The binder covers a largely helical surface of response regulator aspartate phosphatase H from Bacillus, where an acidic loop lies beside leucines, a phenylalanine and scattered lysines. All structures and binding effects here are computed and await experimental testing.

Target sequence, possibly a single domain: MEKVLSSHVGLKINEWYYHIQRFNVPDAEAYKEEIKSMLDHMEENQDLLLYFSLMEFRHKLMLDYLNPLENGKERANFKELAMKIKRDQEKLTGLLVLLQFFLRHV

Starting antibody Fv: VH: EVQLVESGGGLVQPGGSLRLSCAASGFDIRYRKIHWVRQAPGKGLEWVASISVSIERIYYADSVKGRFTISADTSKNTAYLQMNSLRAEDTAVYYCARVMDGNSGSNGMYLDYWGQGTLVTVSS VL: DIQMTQSPSSLSASVGDRVTITCRASQSISSGVAWYQQKPGKAPKLLIYSDSILQSGVPSRFSGSRSGTDFTLTISSLQPEDFATYYCQQFDGSTRSLTFGQGTKVEIK

This is the structural model for those sequences.
């Protein structure tokens, strides 16, 4: 089974963000599922799991923007989750990795 | 500072049910895989199940598929093992363990921290 | 299904002895093998991962190696605290499952 490189996954998460920013829901959903599969086939990487979780939160915000009435209840849960993820960021290089990957694709 | 504490073990009759808890501290279970491993009295280690919360991936040993369900509550930083249709051969100490963060390049699955275990006895 | 056959099942040794424990995989495995130490009434403790890398805090008298489908754990000079049961463990990437060897009990002679 071919080894999945962490840098390749990081680039895929950046491509996912590109589609989120454009509200391209079909491609954003496809990238999310592909990235989950890649993460399942690589050695444990806490920083990438944090980066994935941050991007999943942005994906849910995109969906909430597009259909706010159905997602109103989830918005409260997202605030709690976002606060927990933000508190964990200092232990991980996620923000720096996100900025570095983002700059490479702009 | 990393700790895993199992609870919920006890005596149960065959066909019964029991739910084990694995309370984690010192890390967030959203970002680390958790495994359940059991050890029958006087016997070796047997893998039972795993969960990756963030990517929603769950795997079971064949011996427990359809009877056991692994889950997690991230708000409590706790993993669970729901055990149904229990059999005498399920009698064991049940450990939960955390997967080591990758830095080896070998694509392995290594368990760097273990709880102290909780005893489940299935007996008439 | 990948099986890990561990040998010997038990051994008796004296402090200072060189001890070698072997695991044999039933087929080729691409992932690294881990070794765990377990003392009576305690949880297992990770000693070695990725075939040969020592976990932090593990004494240098422990070493691991791979040759084909054979994996070895060696204790170069046995100490009193090393009397325990040792397990090898592999990860099967196709089934996403873990398999442990049957264990090797190292006892005081």
């Amino acid at each position: 089974m071919e080894k999945v490189l962490s840098s390749h996954v990081g680039l895929k998460i950046n491509e996912w963000y590109y589609h989120i920013q454009r509200f391209n829901v079909p491609d954003a959903e496809a990238y999310k599922e592909e990235i989950k599969s890649m993460l399942d086939h690589m050695e444990e990487n806490q920083d990438l799991l944090l980066y994935f979780s941050l991007m999943e939160f942005r994906h849910k915000l995109m969906l909430d923007y597009l259909n706010p009435l159905e997602n109103g209840k989830e918005r409260a849960n997202f605030k709690e989750l976002a606060m927990k993820i933000k508190r964990d960021q200092e232990k991980l290089t996620g923000l720096l990795v996100l900025l570095q990957f983002f700059l490479r694709h702009v | 500072e990393v700790q895993l504490v199992e609870s919920g073990g006890g005596l149960v009759q065959p066909g019964g049910s029991l739910r084990l808890s694995c309370a984690a501290s010192g890390f967030d279970i959203r970002y680390r895989k958790i495994h359940w491993v059991r050890q029958a009295p006087g016997k070796g280690l047997e893998w039972v199940a795993s969960i990756s919360v963030s990517i929603e991936r769950i795997y079971y040993a064949d011996s427990v598929k359809g009877r056991f369900t692994i889950s997690a509550d991230t708000s409590k930083n706790t993993a669970y093992l729901q055990m149904n249709s229990l059999r005498a051969e399920d009698t064991a100490v049940y450990y939960c363990a955390r997967v080591m963060d990758g830095n080896s390049g070998s694509n392995g699955m290594y368990l760097d921290y273990w709880g102290q275990g909780t005893l489940v006895t299935v007996s008439s | 299904d990948i099986q890990m056959t561990q040998s010997p099942s038990s051994l008796s040794a004296s402090v200072g002895d060189r001890v070698t424990i072997t695991c044999r995989a039933s087929q080729s495995i691409s992932s690294g093998v881990a070794w765990y130490q377990q003392k009576p009434g305690k949880a297992p403790k990770l000693l070695i991962y990725s075939d040969s890398i020592l976990q932090s805090g593990v004494p240098s008298r422990f070493s691991g190696s791979r040759s084909g489908t054979d994996f070895t754990l060696t204790i170069s000079s046995l100490q009193p605290e090393d009397f325990a049961t040792y397990y090898c463990q592999q990860f099967d990437g196709s089934t996403r499952s873990l398999t442990f060897g049957q264990g090797t009990k190292v006892e005081i002679k």

The prefixes H: and L: mark the antibody's heavy and light chains, each numbered sequentially, and residues without a prefix belong to the target. Each mutant is built on the running best, initially the starting design, and compared with it.

## Mutant 1: H:I55P + H:M100Y

H:I55 in CDR-H2 lies against K36, L39, D40 and F52, while H:M100 in CDR-H3 only grazes E44. The double mutant is predicted to bind much less strongly. It has no reliable modelled pose. Proline may distort the loop and give up the isoleucine's packing, although the tyrosine could also contribute.

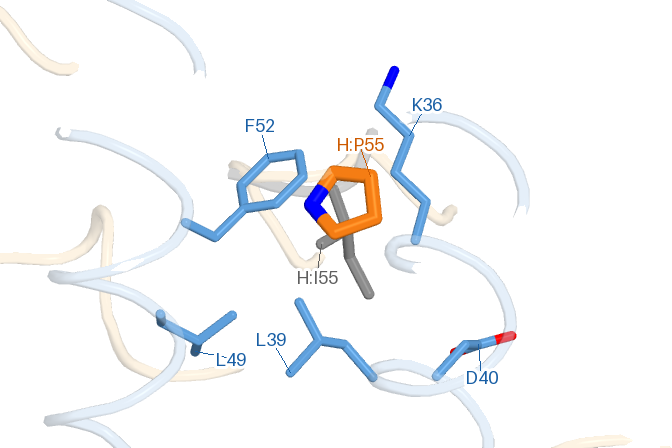
H:I55P is overlaid on the earlier pose near K36, L39, D40 and F52, with the old side chain gray, the new one orange and target residues blue. Here and below, any dashes link polar atoms that lie close in one sampled model; a bond that most other predictions lack is treated as absent in the text.

## Mutant 2: H:I55W + H:D101A

The same isoleucine changes along with H:D101 of CDR-H3, which rests on Q46 and hydrogen-bonds to its backbone. The predicted binding call is a large loss. No convincing complex emerges. Tryptophan may be too bulky for the isoleucine's site, and alanine cannot make the aspartate's hydrogen bond.

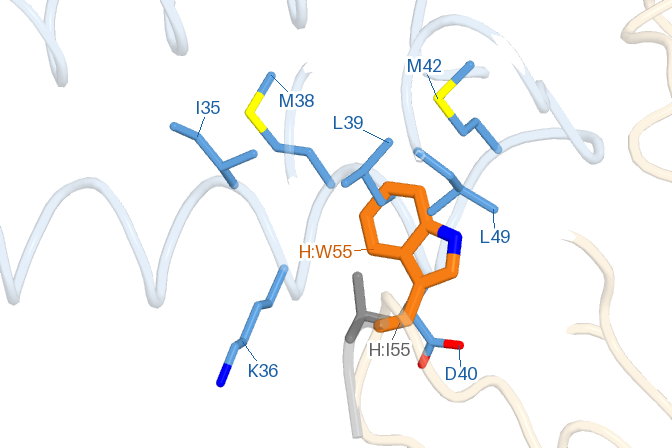
H:I55W is overlaid on the earlier pose near K36, L39, D40 and M42.

## Mutant 3: H:Y31W + H:S104A

H:Y31 in CDR-H1 contacts Q46, L49, L50 and D88, and H:S104 in CDR-H3 hydrogen-bonds to E43. Judged against the running best, the modelled hold is far looser. The binder's placement becomes uncertain. A larger ring may crowd the leucines, while alanine removes a hydroxyl from beside the acidic loop.

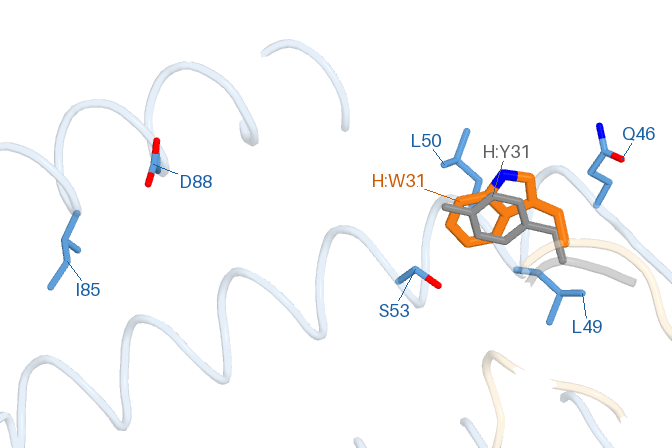
H:Y31W is shown with Q46, L49, L50 and D88.

## Mutant 4: H:R32F + H:E56L

H:R32 in CDR-H1 lies along Q46 and hydrogen-bonds to it, and H:E56 in CDR-H2 forms a salt bridge with K36. Per the model, the pair probably lowers affinity sharply. No pose is trustworthy, plausibly because neither hydrophobic replacement can supply those polar bonds.

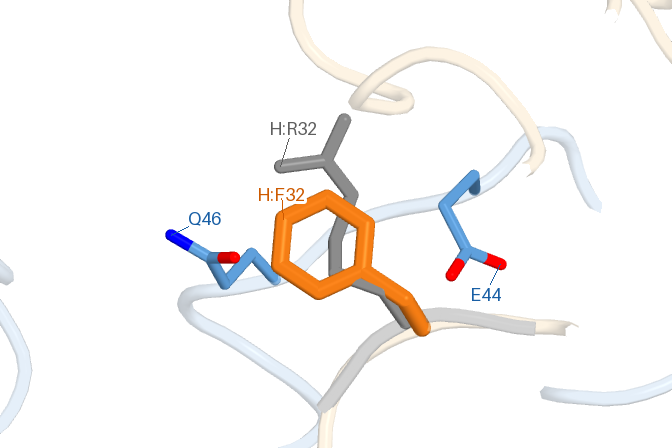
H:R32F is overlaid on the earlier pose beside E44 and Q46.

## Mutant 5: H:D28S + H:K33R

In CDR-H1, H:D28 sits near the like-charged D88, and H:K33 engages E44 through packing, a salt bridge and a backbone hydrogen bond. Were the binder to take on both mutations, the expected result would be improved binding. H:R33 keeps the E44 contacts, adds a salt bridge to D40 and hydrogen-bonds to the backbone of L39 and D40. H:S28 only brushes D88, and H:R30 comes away from K84. Relief of charge repulsion and arginine's broader bonding reach may both help. This mutant becomes the running best.

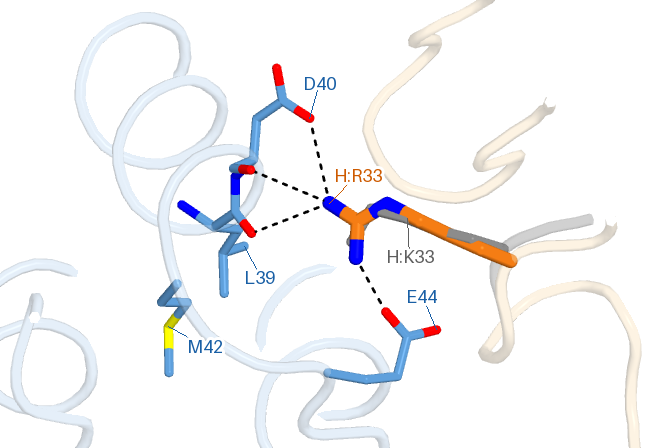
H:K33R is shown with L39, D40, M42 and E44.

## Mutant 6: H:G102P + L:R96K

H:G102 in CDR-H3 makes a backbone-to-backbone hydrogen bond with E44, and L:R96 in CDR-L3 binds both the carboxylate and the backbone of D40. This variant is expected to bind far more weakly. Its pose is unresolved. Proline lacks an amide hydrogen and restricts the backbone, while lysine keeps the charge but may not span both parts of D40.

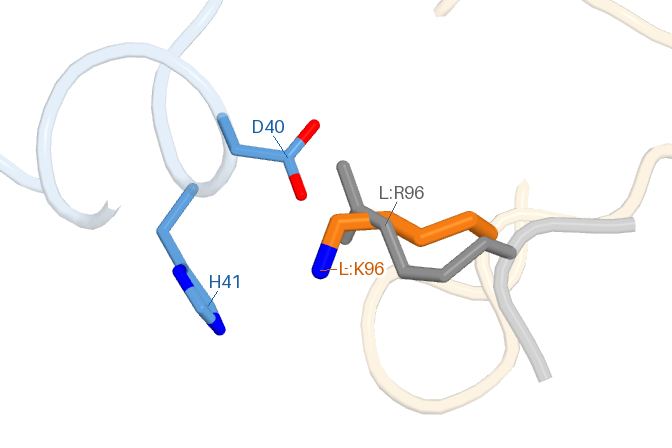
L:R96K is shown beside D40 and H41.

## Mutant 7: H:M100Y + H:S106Y

These CDR-H3 residues make only glancing contact, H:M100 with E44 and H:S106 with E43. The computed call is a large loss of binding. No dependable pose results, and such marginal contacts do not explain why. The added rings might disturb the loop's shape.

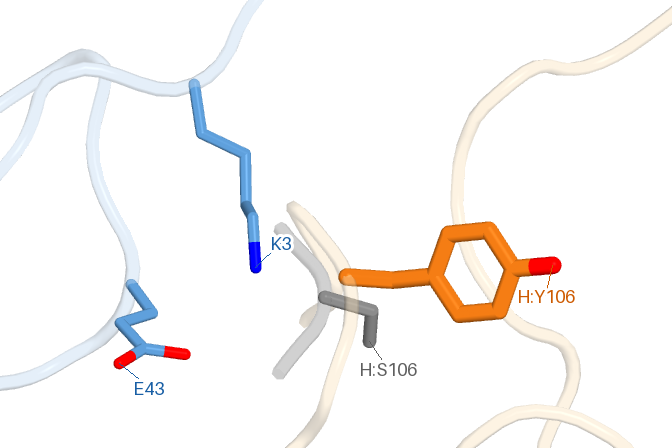
H:S106Y is overlaid on the earlier pose near K3 and E43.

## Mutant 8: H:Y31L + H:S54V

H:Y31 now contacts Q46, L49, L50, S53 and D88, hydrogen-bonding to the last, while H:S54 in CDR-H2 touches L49. Against the running best, the predicted hold is firmer. H:L31 nestles against L49, L50, D88 and L92, and H:V54 meets F52, which H:I55 releases. H:S28 reaches K91, and H:R30 gains a hydrogen bond to S53 and contact with K84. Compact aliphatic side chains seem to suit this hydrophobic patch and may let CDR-H1 settle closer. Both mutations are carried forward.

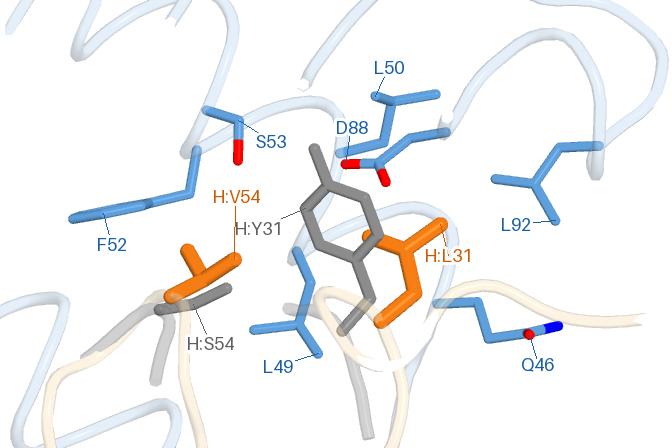
H:Y31L + H:S54V is shown with L49, L50, F52, D88 and L92.

## Mutant 9: H:R30H + H:R33L

H:R30 hydrogen-bonds to S53 and pairs with D88, though it also lies against the positive K84. H:R33 bridges D40 and E44. The model predicts that these mutations greatly lower affinity. It finds no settled pose. Leucine cannot pair with either acid, a likely cost, and the histidine's share is unknown.

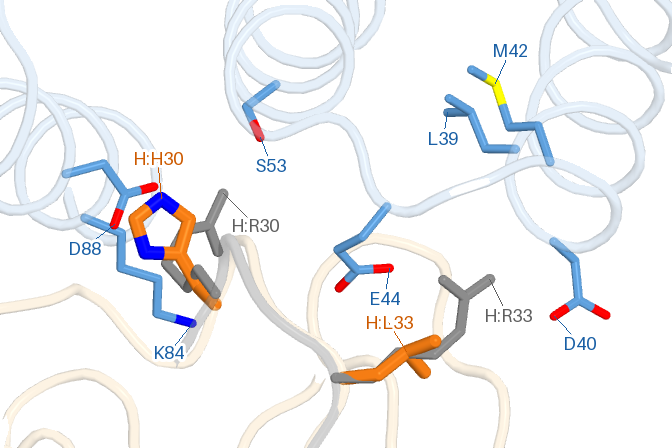
H:R30H + H:R33L is overlaid on the earlier pose near D40, E44, S53, K84 and D88.

## Mutant 10: H:L31Y + H:R33K

Both starting residues return, replacing the leucine against L49, L50, D88 and L92 and the arginine between D40 and E44. Adopting them would be expected to cause a large loss of binding. H:K33 holds E44 but not L39 or D40, and H:Y31 trades L92 for Q46. H:S28 loses K91, and H:R30 loses its hold on S53 and K84. Positive charge alone at H:33 may be insufficient, although the tyrosine could account for much of the drop.

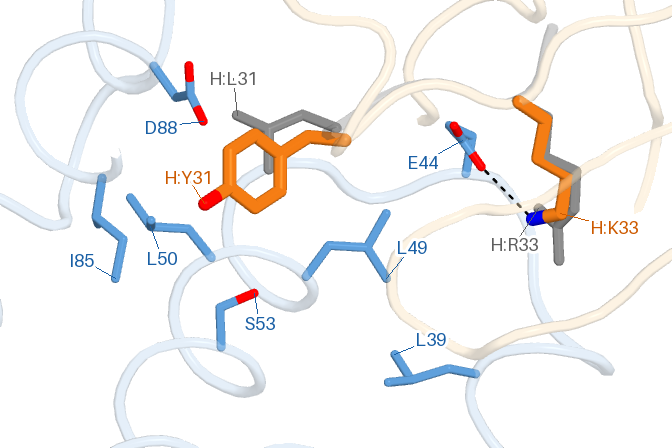
H:L31Y + H:R33K is shown with L39, E44, L49, L50 and D88.

## Mutant 11: H:L31Y + H:N103W

The leucine facing L49 and L50 again reverts, this time with a change at H:N103 in CDR-H3, which scarcely reaches E43. The mutant is predicted to bind much less strongly. H:W103 stays peripheral. H:Y31 keeps the leucine's partners, adds Q46 and S53 and hydrogen-bonds to D88, yet H:S28 loses D88 and K91, and H:R30 leaves K84. Similar losses in both reversions suggest that the ring displaces its neighbors, though neither mutant isolates it.

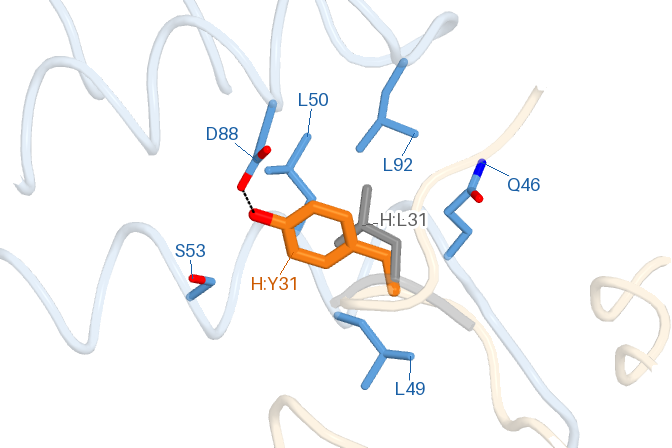
H:L31Y is shown with Q46, L49, L50, S53, D88 and L92.

## Mutant 12: H:R32V + H:R33Y

H:R32 hydrogen-bonds to Q46, and H:R33 binds L39, D40 and E44. The modelled binding call is a heavy loss. No credible pose is found. Removing both positive charges probably leaves CDR-H1 poorly matched to this acidic stretch.

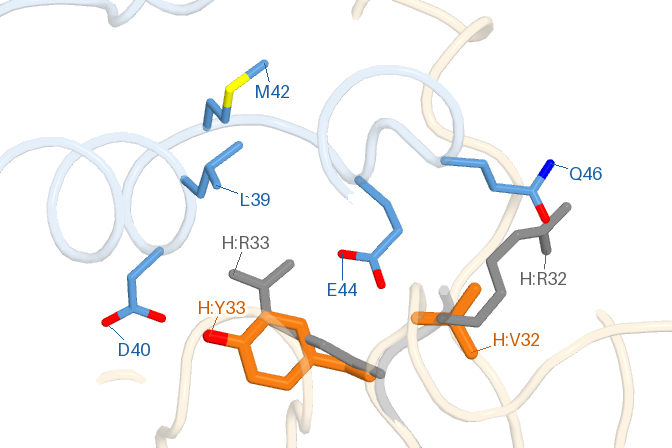
H:R32V + H:R33Y is overlaid on the earlier pose near D40, E44 and Q46.

## Mutant 13: H:R32S + H:R33Y

The same arginines, facing Q46 and the D40 and E44 pair, are replaced, now with serine at H:32. Relative to the running best, the computed hold is much looser. The pose is again uncertain. A small polar residue fares no better than valine, which could reflect the shared tyrosine or the loss of either arginine.

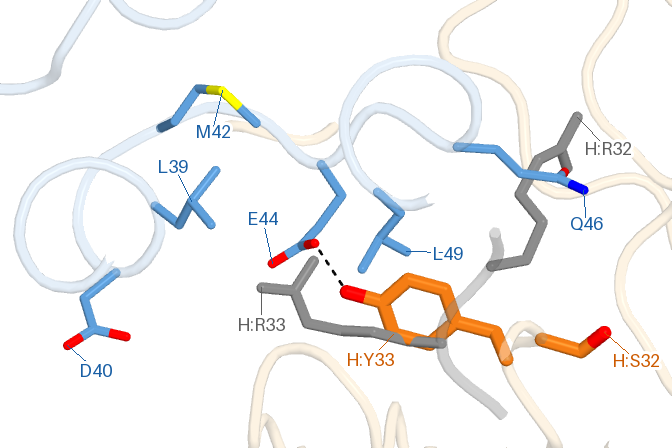
H:R32S + H:R33Y is shown with L39, D40, E44 and Q46.

## Mutant 14: H:R30Y + H:S106D

H:R30 bonds with S53 and D88 but sits against the like-charged K84, and H:S106 hardly contacts E43. Per the model, this pair probably boosts affinity. H:Y30 lies on S53 and K84, and the backbone of H:D106 hydrogen-bonds to E43. H:L31 gains a backbone hydrogen bond to Q46 while leaving D88 and L92, H:S28 leaves K91, and H:E56 nears the target's own E56. A neutral ring can cover the lysine without repelling it, which, with the new backbone bonds, may outweigh the lost salt bridge. This mutant becomes the running best.

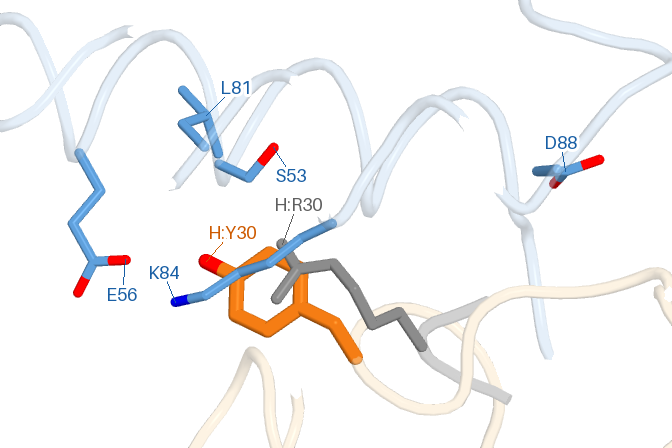
H:R30Y is shown with S53, E56, L81, K84 and D88.

## Mutant 15: H:D101E + H:N107D

In CDR-H3, H:D101 hydrogen-bonds to the backbone of Q46, while H:N107 bonds to the backbone of M42 and rests on M42 and E43. With both mutations, the predicted result is a large loss of binding. H:E101 keeps its bond but also presses on E44, and H:D107 turns to a salt bridge with K3. New hydrogen bonds link H:R33 to L39 and D40, and H:D106 to H41, but backbone bonds from H:R33 to E44 and H:G105 to E43 disappear. The longer acid may unsettle the fit against the acidic loop.

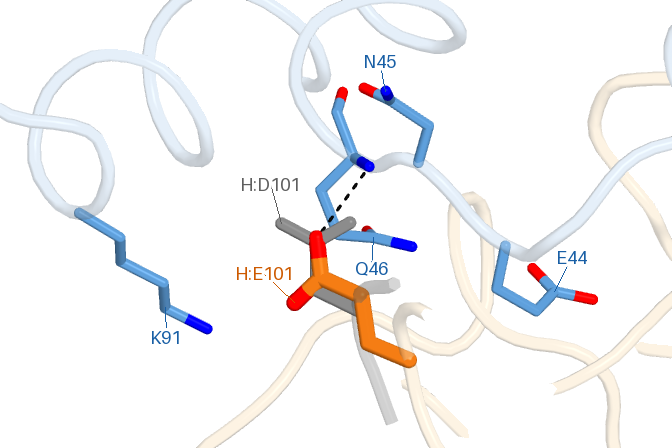
H:D101E is shown with E44, N45, Q46 and K91.

## Mutant 16: H:Y30Q + H:N107R

H:Y30 covers S53 and K84, and H:N107 contacts M42 and E43. This variant is predicted to bind less strongly. H:Q30 only skims L49 and S53, while H:R107 touches M42 without a hydrogen bond. H:L31 loses its bond to Q46, H:R32 swaps packing for a hydrogen bond there, and H:R33 gains one to L39. Loss of the ring's packing is a plausible cause, though the arginine may contribute.

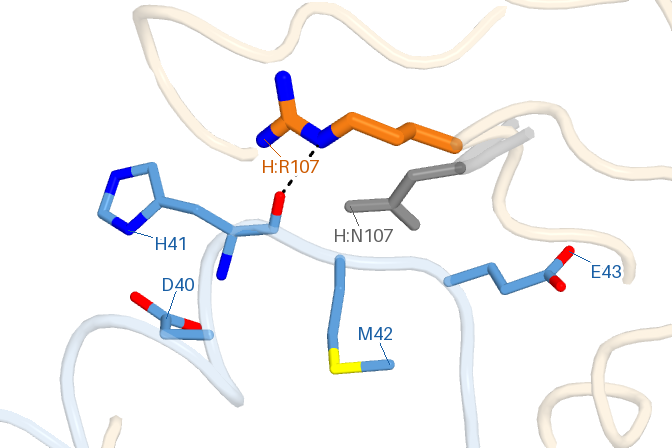
H:N107R is shown with D40, H41, M42 and E43.

## Mutant 17: H:S52H + H:N107D

H:S52 in CDR-H2 has no lasting target contact, and H:N107 hydrogen-bonds to the backbone of M42. The computed binding call is essentially no change. H:H52 hydrogen-bonds to E44 and touches L49, whereas H:D107 retains only packing on M42. H:R32 reaches E44, and H:R33 adds bonds to the backbone of L39 and D40. Gains and losses may cancel, and the tolerance of H:N107D here points toward H:D101E as the larger problem in mutant 15. The running best is retained.

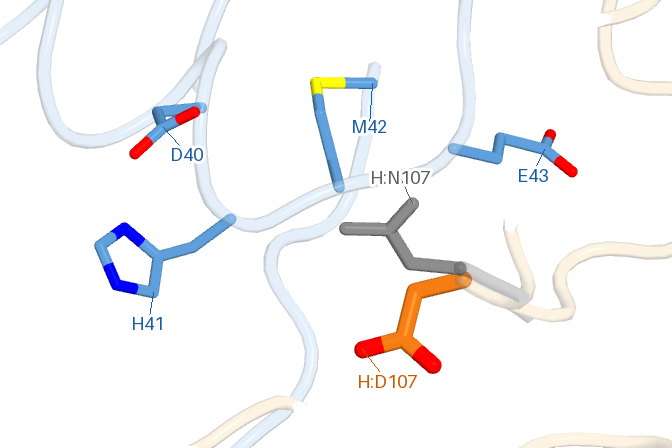
H:N107D is shown with D40, H41, M42 and E43.

## Mutant 18: H:R32E + H:R33N

H:R32 rests on Q46, and H:R33 forms salt bridges with D40 and E44. Compared with the running best, the predicted hold is far looser. No reliable pose remains. Asparagine cannot replace the salt bridges, and glutamate probably adds repulsion near E44.

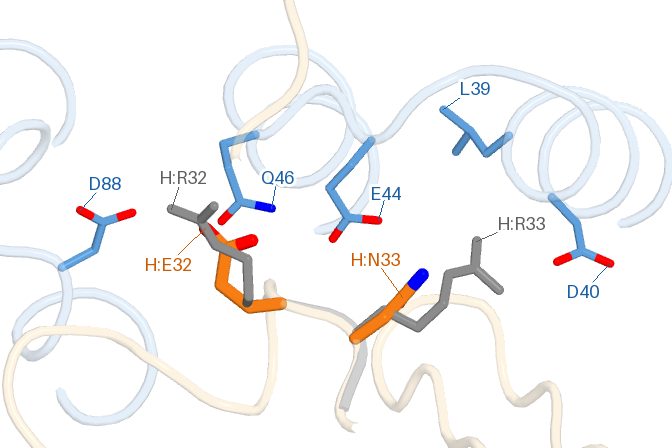
H:R32E + H:R33N is overlaid on the earlier pose near D40, E44, Q46 and D88.

## Overall best design

Mutant 14 is the overall best, carrying H:D28S + H:R30Y + H:Y31L + H:K33R + H:S54V + H:S106D. It is predicted to bind far better than the starting design, with a confidently modelled interface that also brings the heavy-chain framework against K84 and R87. Because the mutations arrive in pairs, their individual contributions remain inferences.

Final sequence: VH: EVQLVESGGGLVQPGGSLRLSCAASGFSIYLRRIHWVRQAPGKGLEWVASISVVIERIYYADSVKGRFTISADTSKNTAYLQMNSLRAEDTAVYYCARVMDGNSGDNGMYLDYWGQGTLVTVSS VL: DIQMTQSPSSLSASVGDRVTITCRASQSISSGVAWYQQKPGKAPKLLIYSDSILQSGVPSRFSGSRSGTDFTLTISSLQPEDFATYYCQQFDGSTRSLTFGQGTKVEIK

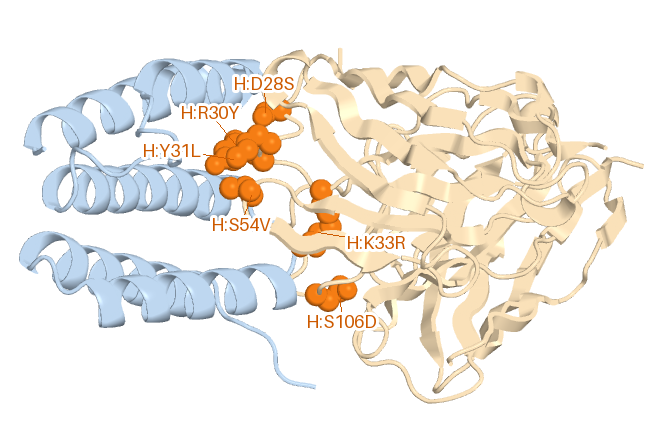
The whole final complex shows the target in pale blue and the binder in pale orange, with side chains that differ from the start as orange spheres.

## What the target asks of a binder

At D40 and E44, the predictions favor positive side chains with several hydrogen-bond donors. H:R33 bridges the two acids, while H:R57, H:Y59 and L:R96 converge on D40. Every mutant that replaces H:R33 fares much worse in the model, even with lysine, though always alongside a second mutation.

The patch formed by L39, L49, L50 and F52 appears to prefer medium-sized aliphatic residues, as in H:L31, H:V54 and H:I55. Near K84 and D88, the favored designs use neutral side chains, a small serine at H:28 and a tyrosine ring at H:30. They also keep H:R32 on Q46 and H:E56 paired with K36.

CDR-H3 follows the stretch from M42 to Q46 largely through hydrogen bonds involving backbone atoms, and the predictions favor keeping the short acid H:D101 and the flexible H:G102. They argue against proline in the contact loops, large rings at H:31 or H:55, added aromatic bulk in CDR-H3, and loss of positive charge opposite D40 and E44.